# Nanobody substitutions against a YopX domain-containing protein

The target was a YopX protein domain-containing protein from Bacteroidota.

Target sequence: MKYFKRHWDENRGDQYEIWGKSVWFFETGNNGEVLRQIEVYENGKILKYDNQNLEDEFGGLSDQNLDLSEFENYSIDKDEFENKWK

Starting nanobody, numbered sequentially rather than by an antibody scheme: QVQLVESGGGLVQAGGSLRLSCAASGRTSIIYNMAWFRQAPGKEREFVAAVLWDGGTYYADSVKGRFTISRDNAKNTVFLQMNSLKPEDTAVYYCAAIRRNNPLTAPFSISYWGQGTQVTVSS

The predicted pose of the binder on its target:
Amino acid sequence: MKYFKRHWDENRGDQYEIWGKSVWFFETGNNGEVLRQIEVYENGKILKYDNQNLEDEFGGLSDQNLDLSEFENYSIDKDEFENKWK
Amino acid sequence: QVQLVESGGGLVQAGGSLRLSCAASGRTSIIYNMAWFRQAPGKEREFVAAVLWDGGTYYADSVKGRFTISRDNAKNTVFLQMNSLKPEDTAVYYCAAIRRNNPLTAPFSISYWGQGTQVTVSS
Repeated sequence: MKYFKRHWDENRGDQYEIWGKSVWFFETGNNGEVLRQIEVYENGKILKYDNQNLEDEFGGLSDQNLDLSEFENYSIDKDEFENKWK
Repeated sequence: QVQLVESGGGLVQAGGSLRLSCAASGRTSIIYNMAWFRQAPGKEREFVAAVLWDGGTYYADSVKGRFTISRDNAKNTVFLQMNSLKPEDTAVYYCAAIRRNNPLTAPFSISYWGQGTQVTVSS
């Protein structure tokens, strides 16, 4: 398992613009398949997705593999991910 | 499954215009929000414009007033009319399909990408 944390410097671009910018956390397999996903917004909203909770009215678990070469510098340990997941 | 095929890229002088097309395949393509992203050499892929399934539109600040996104659901085609082009608009332009509820601007939320079409704006 691999774990990543990446800030995204754009608002959502939809009716939830006021949520602000976001930080994305990913748990992936070795080929970049997304297993768990957390989105943390500046207004304090937190979204969590996994195989049991694939989507809601705000979005869903990524259905594409991450390009792990683009995420190389954003690695985190499992404990940091788990602390945010809980 | 959705396939996306872009066309209409090319070389144009600054101040000129181009119209990009994105042909979508598959019946379910009508229910997606559709967008254009672009990627200049050495930069991250960035959001340009989106047209929602219900007709709403969103634009990056750098293209507002110059670019117009539209869709023709009967033809399963999305267009990007690009006017007043600048050298800074030089990039590969990608069509994208986005599930209705996903954020529009984050590439991590895109379900399908096209292959890209090159736009080069000379000064």

All structures and binding effects described here were computational predictions, and none was measured in an experiment.

## P103K + F108K

The mutant P103K + F108K was far less likely to bind than the starting design, by the model. Both positions lay in the binder's CDR3 loop. Pro103 had rested against target Arg12 and Trp24, while Phe108 had nestled among target Arg6, Trp8, Trp24, Phe26 and Phe71. With the lysines, no reliable pose emerged. Placing positive charges against largely aromatic surfaces was probably costly, although neither substitution was tested alone.

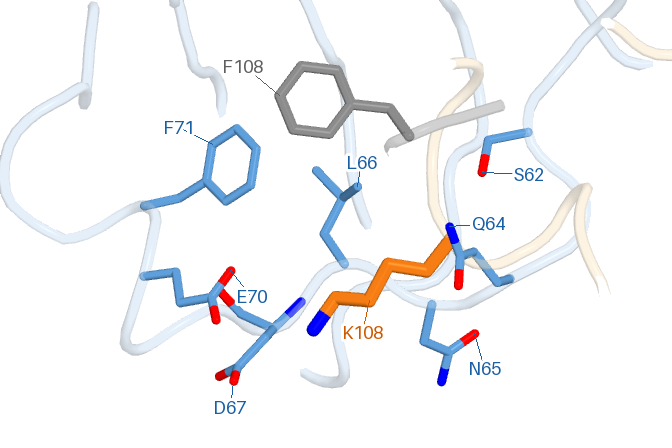
F108K laid onto the earlier pose near target Ser62, Leu66, Glu70 and Phe71, with the old side chain gray, the new one orange and target residues blue. The close-ups each come from a single predicted structure, whose polar contacts are dashed; the text goes by what most predictions agree on, which may be fewer bonds.

## Y58E + P103V

Y58E + P103V brought a large predicted loss. The binder's Tyr58, in CDR2, had lain against target Gly13 and Asp14, so glutamate would have brought a negative charge to an acidic neighbor. Valine kept position 103 nonpolar but gave up proline's backbone constraint. Either could explain why the mutant had no dependable placement.

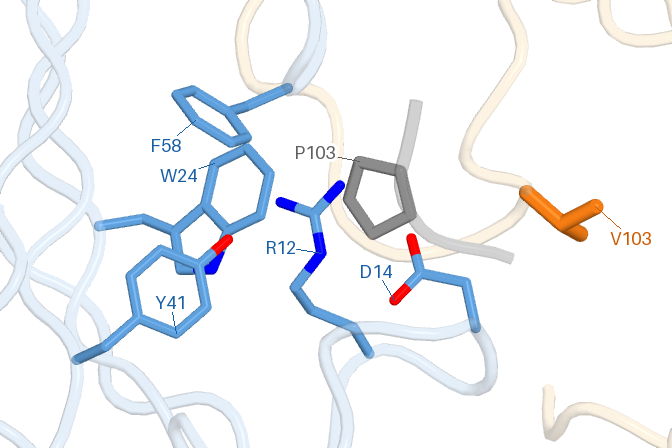
P103V superimposed on the earlier pose, near target Arg12, Trp24 and Tyr41.

## F108W

With F108W, the modelled interaction got stronger. The binder's new tryptophan kept phenylalanine's contacts with target Arg6, Trp8, Trp24, Phe26 and Phe71, and also reached Leu66, although the backbone hydrogen bond to target Ser62 was absent from this model. The larger ring system probably filled the hydrophobic site more completely. This mutant became the running best.

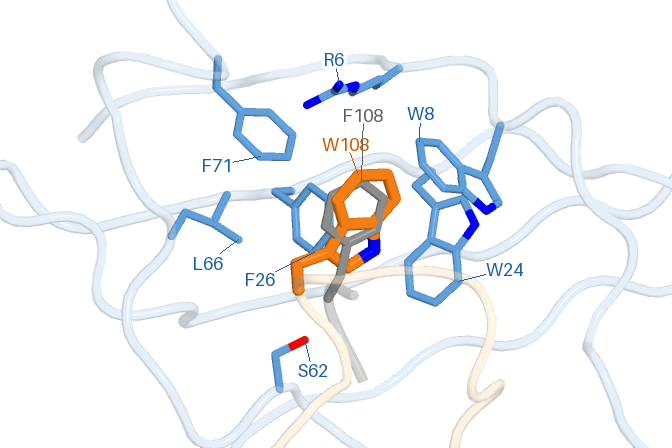
F108W among target Arg6, Trp8, Trp24, Phe26, Leu66 and Phe71.

## N101Y

N101Y made the modelled interaction much weaker than in the running best. The binder's Asn101, in CDR3, had hydrogen-bonded to target Arg12 through its backbone, and with tyrosine the complex could not be placed reliably. That bond needed no particular side chain and so did not explain the loss. The ring may have been too bulky for the nearby target loop from Asp56 to Gly60.

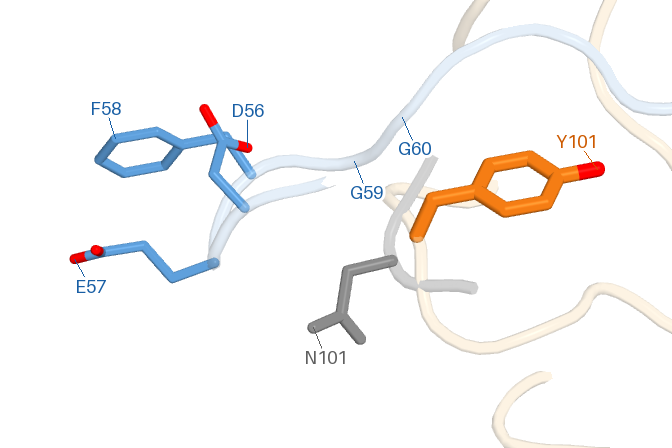
N101Y laid onto the earlier pose beside target Asp56, Glu57, Phe58, Gly59 and Gly60.

## R100Y + P103Y

The outcome of R100Y + P103Y was a predicted loss. In CDR3, Arg100 had formed a salt bridge with target Glu55 and a hydrogen bond to the backbone of target Leu61, whereas Tyr100 only grazed Glu55. The binder's Tyr103 kept proline's target partners, added Trp8, Asn11, Ser22 and Tyr41, and hydrogen-bonded to Ser22 and the Glu10 backbone.

Meanwhile, binder Thr105 lost its packing against target Arg12, and binder Ala106 against target Trp24. The new contacts apparently did not repay the lost charge pair and disturbed neighbors.

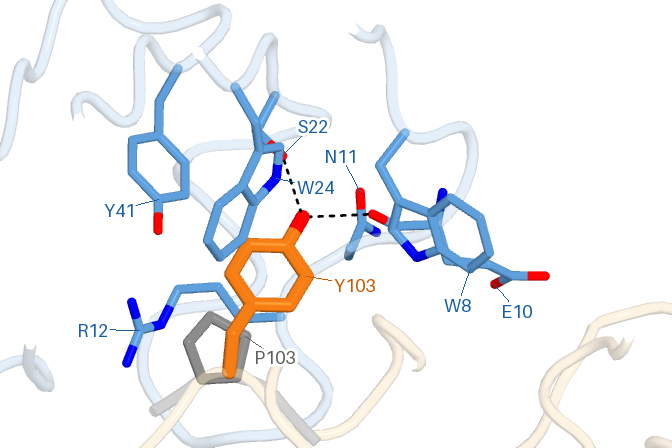
P103Y with target Trp8, Glu10, Asn11, Arg12, Ser22, Trp24 and Tyr41.

## A50R + T105S

By the model, A50R + T105S left the nanobody much less likely to bind. Its Ala50, in CDR2, had only brushed target Gly13. Its Thr105, in CDR3, had hydrogen-bonded to target Trp8 and the Asn11 backbone while resting against Glu10 and Arg12. The mutant gave no trustworthy pose. Arginine may have crowded the interface, or serine may have lacked the packing supplied by threonine's methyl group.

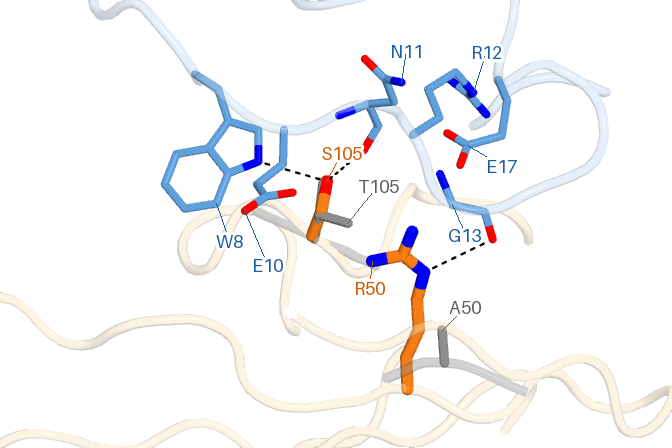
T105S + A50R near target Trp8, Glu10, Asn11, Arg12, Gly13 and Glu17.

## R100I + T105V

A large predicted loss followed R100I + T105V, and the binder's placement became uncertain. Isoleucine could not reproduce the salt bridge from binder Arg100 to target Glu55. Valine resembled threonine in shape but lacked the hydroxyl for side-chain hydrogen bonds to target Trp8 and Asn11. Both substitutions removed polar groups that had partners, and their effects could not be separated.

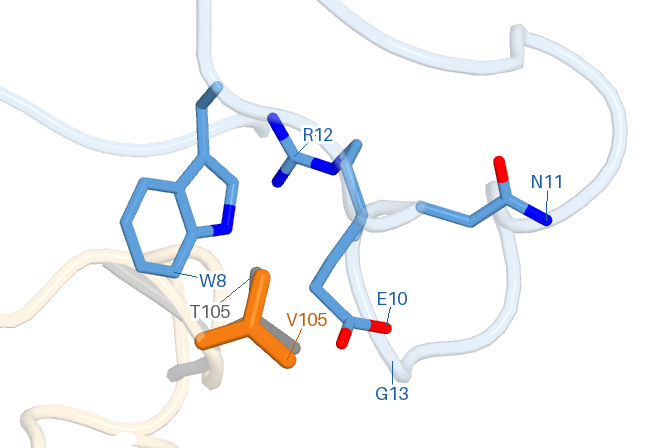
T105V beside target Trp8, Glu10, Asn11, Arg12 and Gly13.

## T105G

T105G alone greatly weakened the modelled interaction, leaving no credible pose. Glycine removed both the hydroxyl and the methyl group that the binder had presented to the target segment from Trp8 to Arg12, and probably loosened CDR3 as well. This isolated position 105 as important. A need for both groups would also fit the serine and valine mutants, though each carried another substitution.

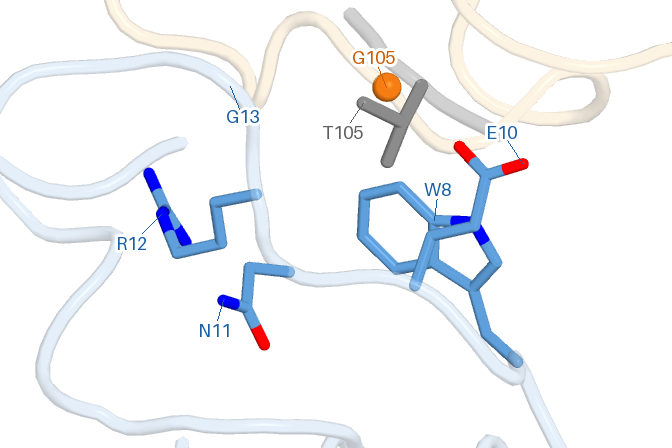
T105G with target Trp8, Glu10, Asn11, Arg12 and Gly13.

## S111A

The S111A mutant was less likely to bind, by the model. The binder's Ser111, late in CDR3, had hydrogen-bonded to target Asp63, which alanine merely skimmed. A new hydrogen bond from the backbone of binder Ile110 to target Gln64 did not compensate. The serine hydroxyl seemed to be a useful donor for the carboxylate.

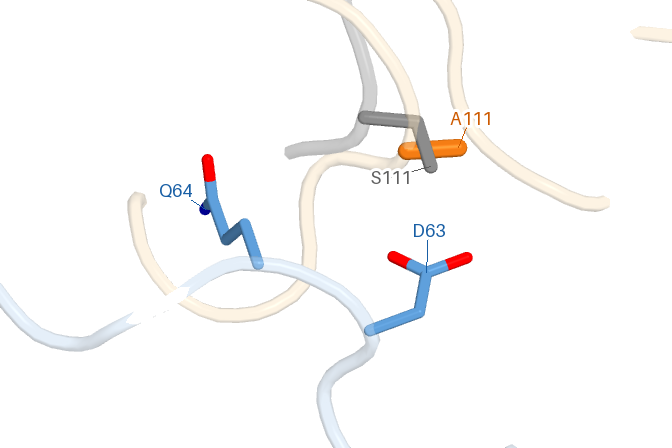
S111A next to target Asp63 and Gln64.

## Y58D

For Y58D, the modelled interaction got far weaker. In the running best, the binder's Tyr58 lay against target Gly13, Asp14 and Glu17 and hydrogen-bonded to the backbones of Asp14 and Gln15. Aspartate retained only the Gly13 contact and put its negative charge near Glu17. Lost packing and hydrogen bonding, together with repulsion, probably explained the result, and would also fit the earlier mutant with glutamate here.

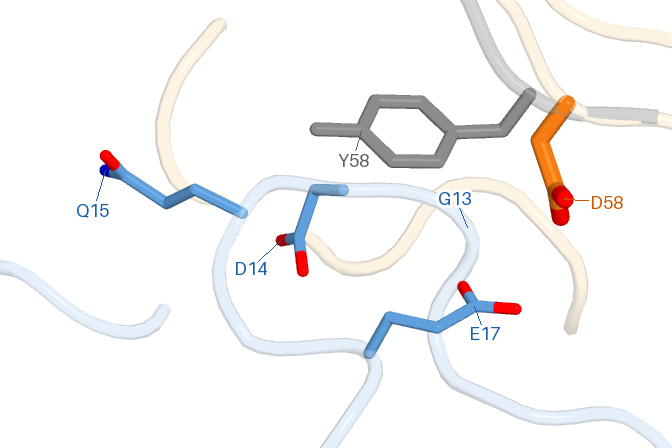
Y58D facing target Gly13, Asp14, Gln15 and Glu17.

## S111W

S111W produced a large predicted loss, with no settled arrangement of the complex. Tryptophan removed the binder hydroxyl that had bonded to target Asp63 and added considerable bulk. Since alanine had cost less, crowding probably compounded the loss of the hydrogen bond.

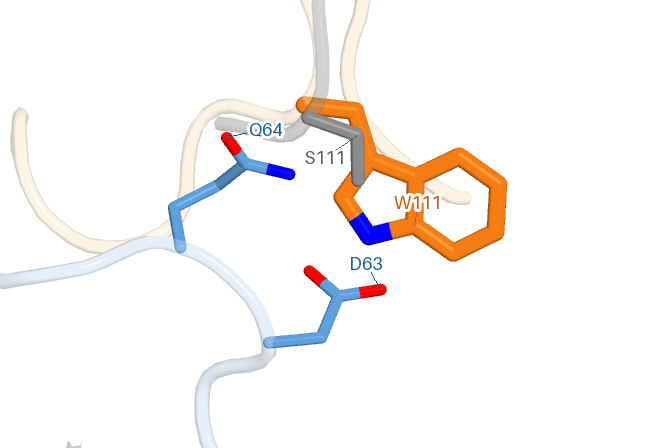
S111W near target Asp63 and Gln64.

## S109V

The modelled interaction got weaker with S109V. The binder's Ser109, in CDR3, had made only glancing contact with target Trp24, whereas valine packed against it. The contacts did not explain the loss, though a branched side chain may have suited the loop's conformation less well.

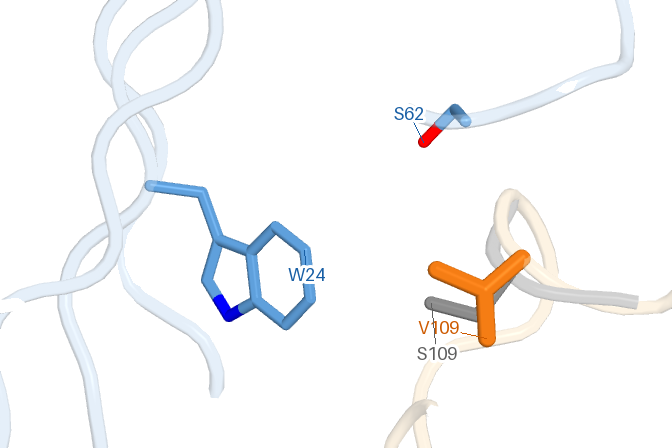
S109V with target Trp24 and Ser62.

## P107D

P107D made binding much less likely, by the model. The binder's Pro107, in CDR3, had rested on the ring of target Trp8, and the aspartate mutant had no convincing pose. A carboxylate was probably a poor partner for that aromatic surface, and losing proline may have relaxed the loop just before binder Trp108.

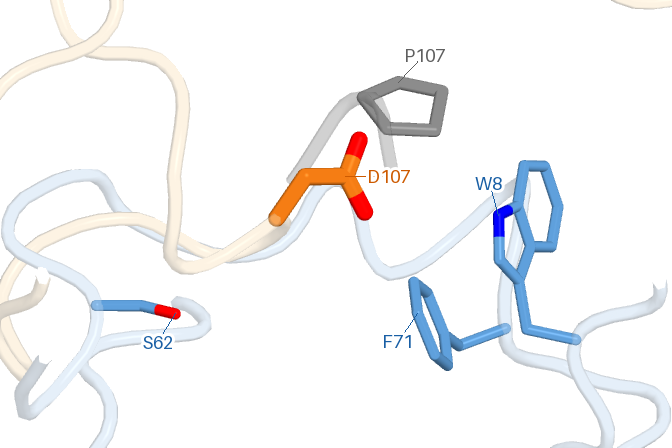
P107D overlaid on the earlier pose near target Trp8, Ser62 and Phe71.

## D54S + R99Q

D54S + R99Q left the modelled interaction about the same. Position 54, in the binder's CDR2, had no persistent target contact with either side chain. In CDR3, the salt bridge from Arg99 to target Asp63 became a hydrogen bond from Gln99, while binder Ala106 lost its packing against target Trp24. A neutral donor may have sufficed, unless the substitutions offset each other. The running best still carried F108W alone.

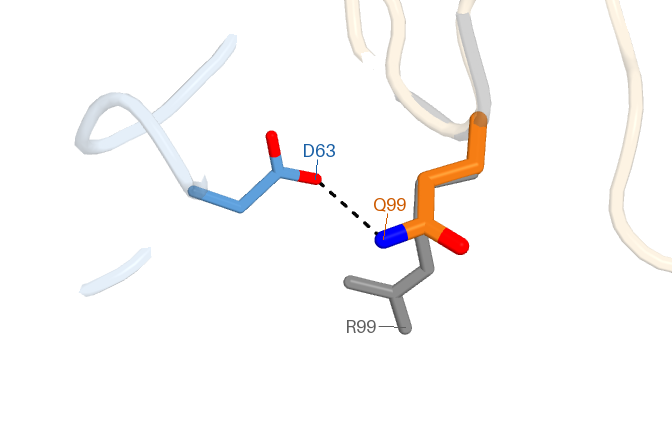
R99Q beside target Asp63.

## I110V

I110V gave a predicted gain. In the binder's CDR3, Ile110 had only lightly touched target Gln64, and valine made similarly marginal contact with Asp63 and Gln64. These contacts offered no clear explanation, though the smaller side chain may have helped the loop settle. I110V joined F108W in the running best.

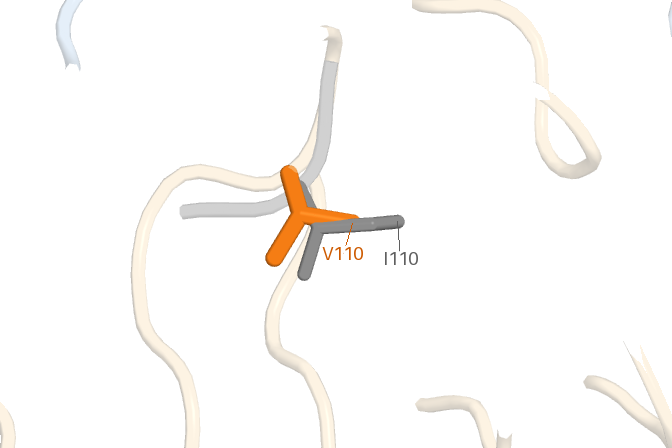
I110V, with no target residue close enough to be drawn.

## N102Q + L104T

By the model, N102Q + L104T was more likely to bind than the running best. In CDR3, Gln102 kept asparagine's hydrogen bond to the target Gly60 backbone and added packing against Gly59 and Gly60. Thr104 kept the backbone-to-backbone bond with target Arg12, but exchanged leucine's packing against Gly13 and Asp14 for a hydrogen bond to the Gly13 backbone.

Elsewhere, the binder's framework residues Glu44 and Phe47 gained a hydrogen bond to target Tyr74 and contact with target Glu10, respectively. Binder Leu52 met target Asp14, while binder Thr105 lost its backbone bond to target Arg12. Polar side chains plausibly suited the exposed backbone of these target loops, but neither substitution could be credited alone. Both were carried into the running best.

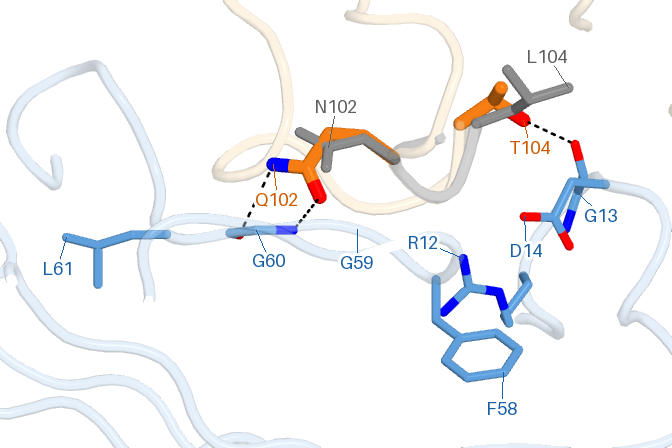
N102Q + L104T with target Arg12, Gly13, Asp14, Gly59 and Gly60.

## T104Q

Against the running best, T104Q was a large predicted loss. The binder's Gln104 kept the backbone bond to target Arg12, but only rested against Gly13 instead of hydrogen-bonding to it. Binder Thr105 regained its backbone bond to target Arg12, which did not compensate. Threonine's short reach probably placed its hydroxyl well. Since leucine had also lacked the Gly13 bond, its absence may not explain the whole loss.

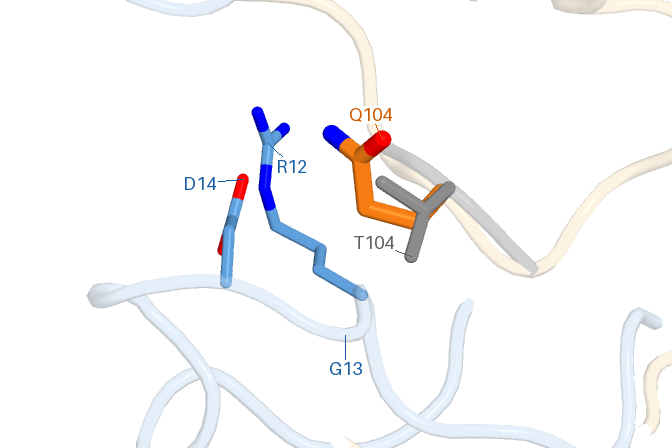
T104Q beside target Arg12, Gly13 and Asp14.

## The final design

The best design overall carried N102Q + L104T + F108W + I110V. Its interface was predicted with confidence, and by the model it was far more likely to bind than the starting nanobody.

Final sequence: QVQLVESGGGLVQAGGSLRLSCAASGRTSIIYNMAWFRQAPGKEREFVAAVLWDGGTYYADSVKGRFTISRDNAKNTVFLQMNSLKPEDTAVYYCAAIRRNQPTTAPWSVSYWGQGTQVTVSS

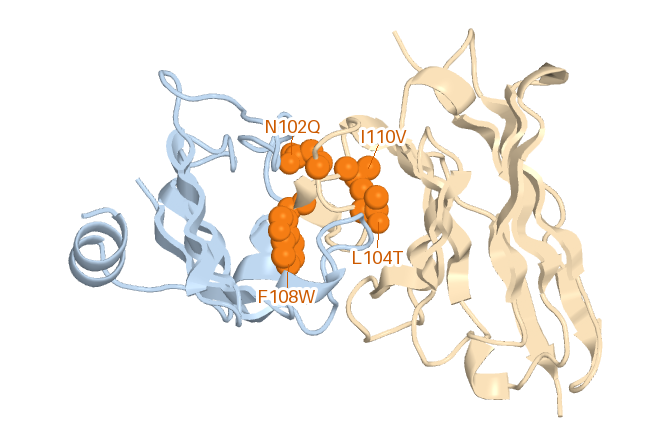
The whole final complex, with the target pale blue, the binder pale orange and the side chains that differ from the start as orange spheres.

## What this target wants from a binder

The predictions favored an interface carried mainly by CDR3, with a large aromatic residue at binder position 108, preferably tryptophan, among target Arg6, Trp8, Trp24, Phe26 and Phe71. Pro107 suited target Trp8. Pro103 was also retained against target Arg12 and Trp24, although it was never changed alone.

Around this core, the predictions favored polar binder side chains of suitable length: Thr105 at the target's Trp8 to Arg12 segment, Asn101 along its Asp56 to Gly60 loop, Ser111 at its Asp63, and Gln102 with Thr104 for the backbones of its Gly60 and Gly13. Binder position 99 appeared to accept arginine or glutamine opposite target Asp63, and both mutants lacking binder Arg100 were predicted losses, though each had a second substitution. Valine was preferred to isoleucine at 110, and in CDR2, Tyr58 suited the acidic patch at target Asp14 and Glu17.

The predictions argued against acidic side chains at binder positions 58 and 107, bulky rings at 101 and 111, glycine at 105, glutamine at 104 and valine at 109. Lysines at 103 and 108 were disfavored as a pair. Added contact alone was no guarantee of a predicted gain, and the favored designs preserved both the aromatic core and most of the hydrogen bonds around it.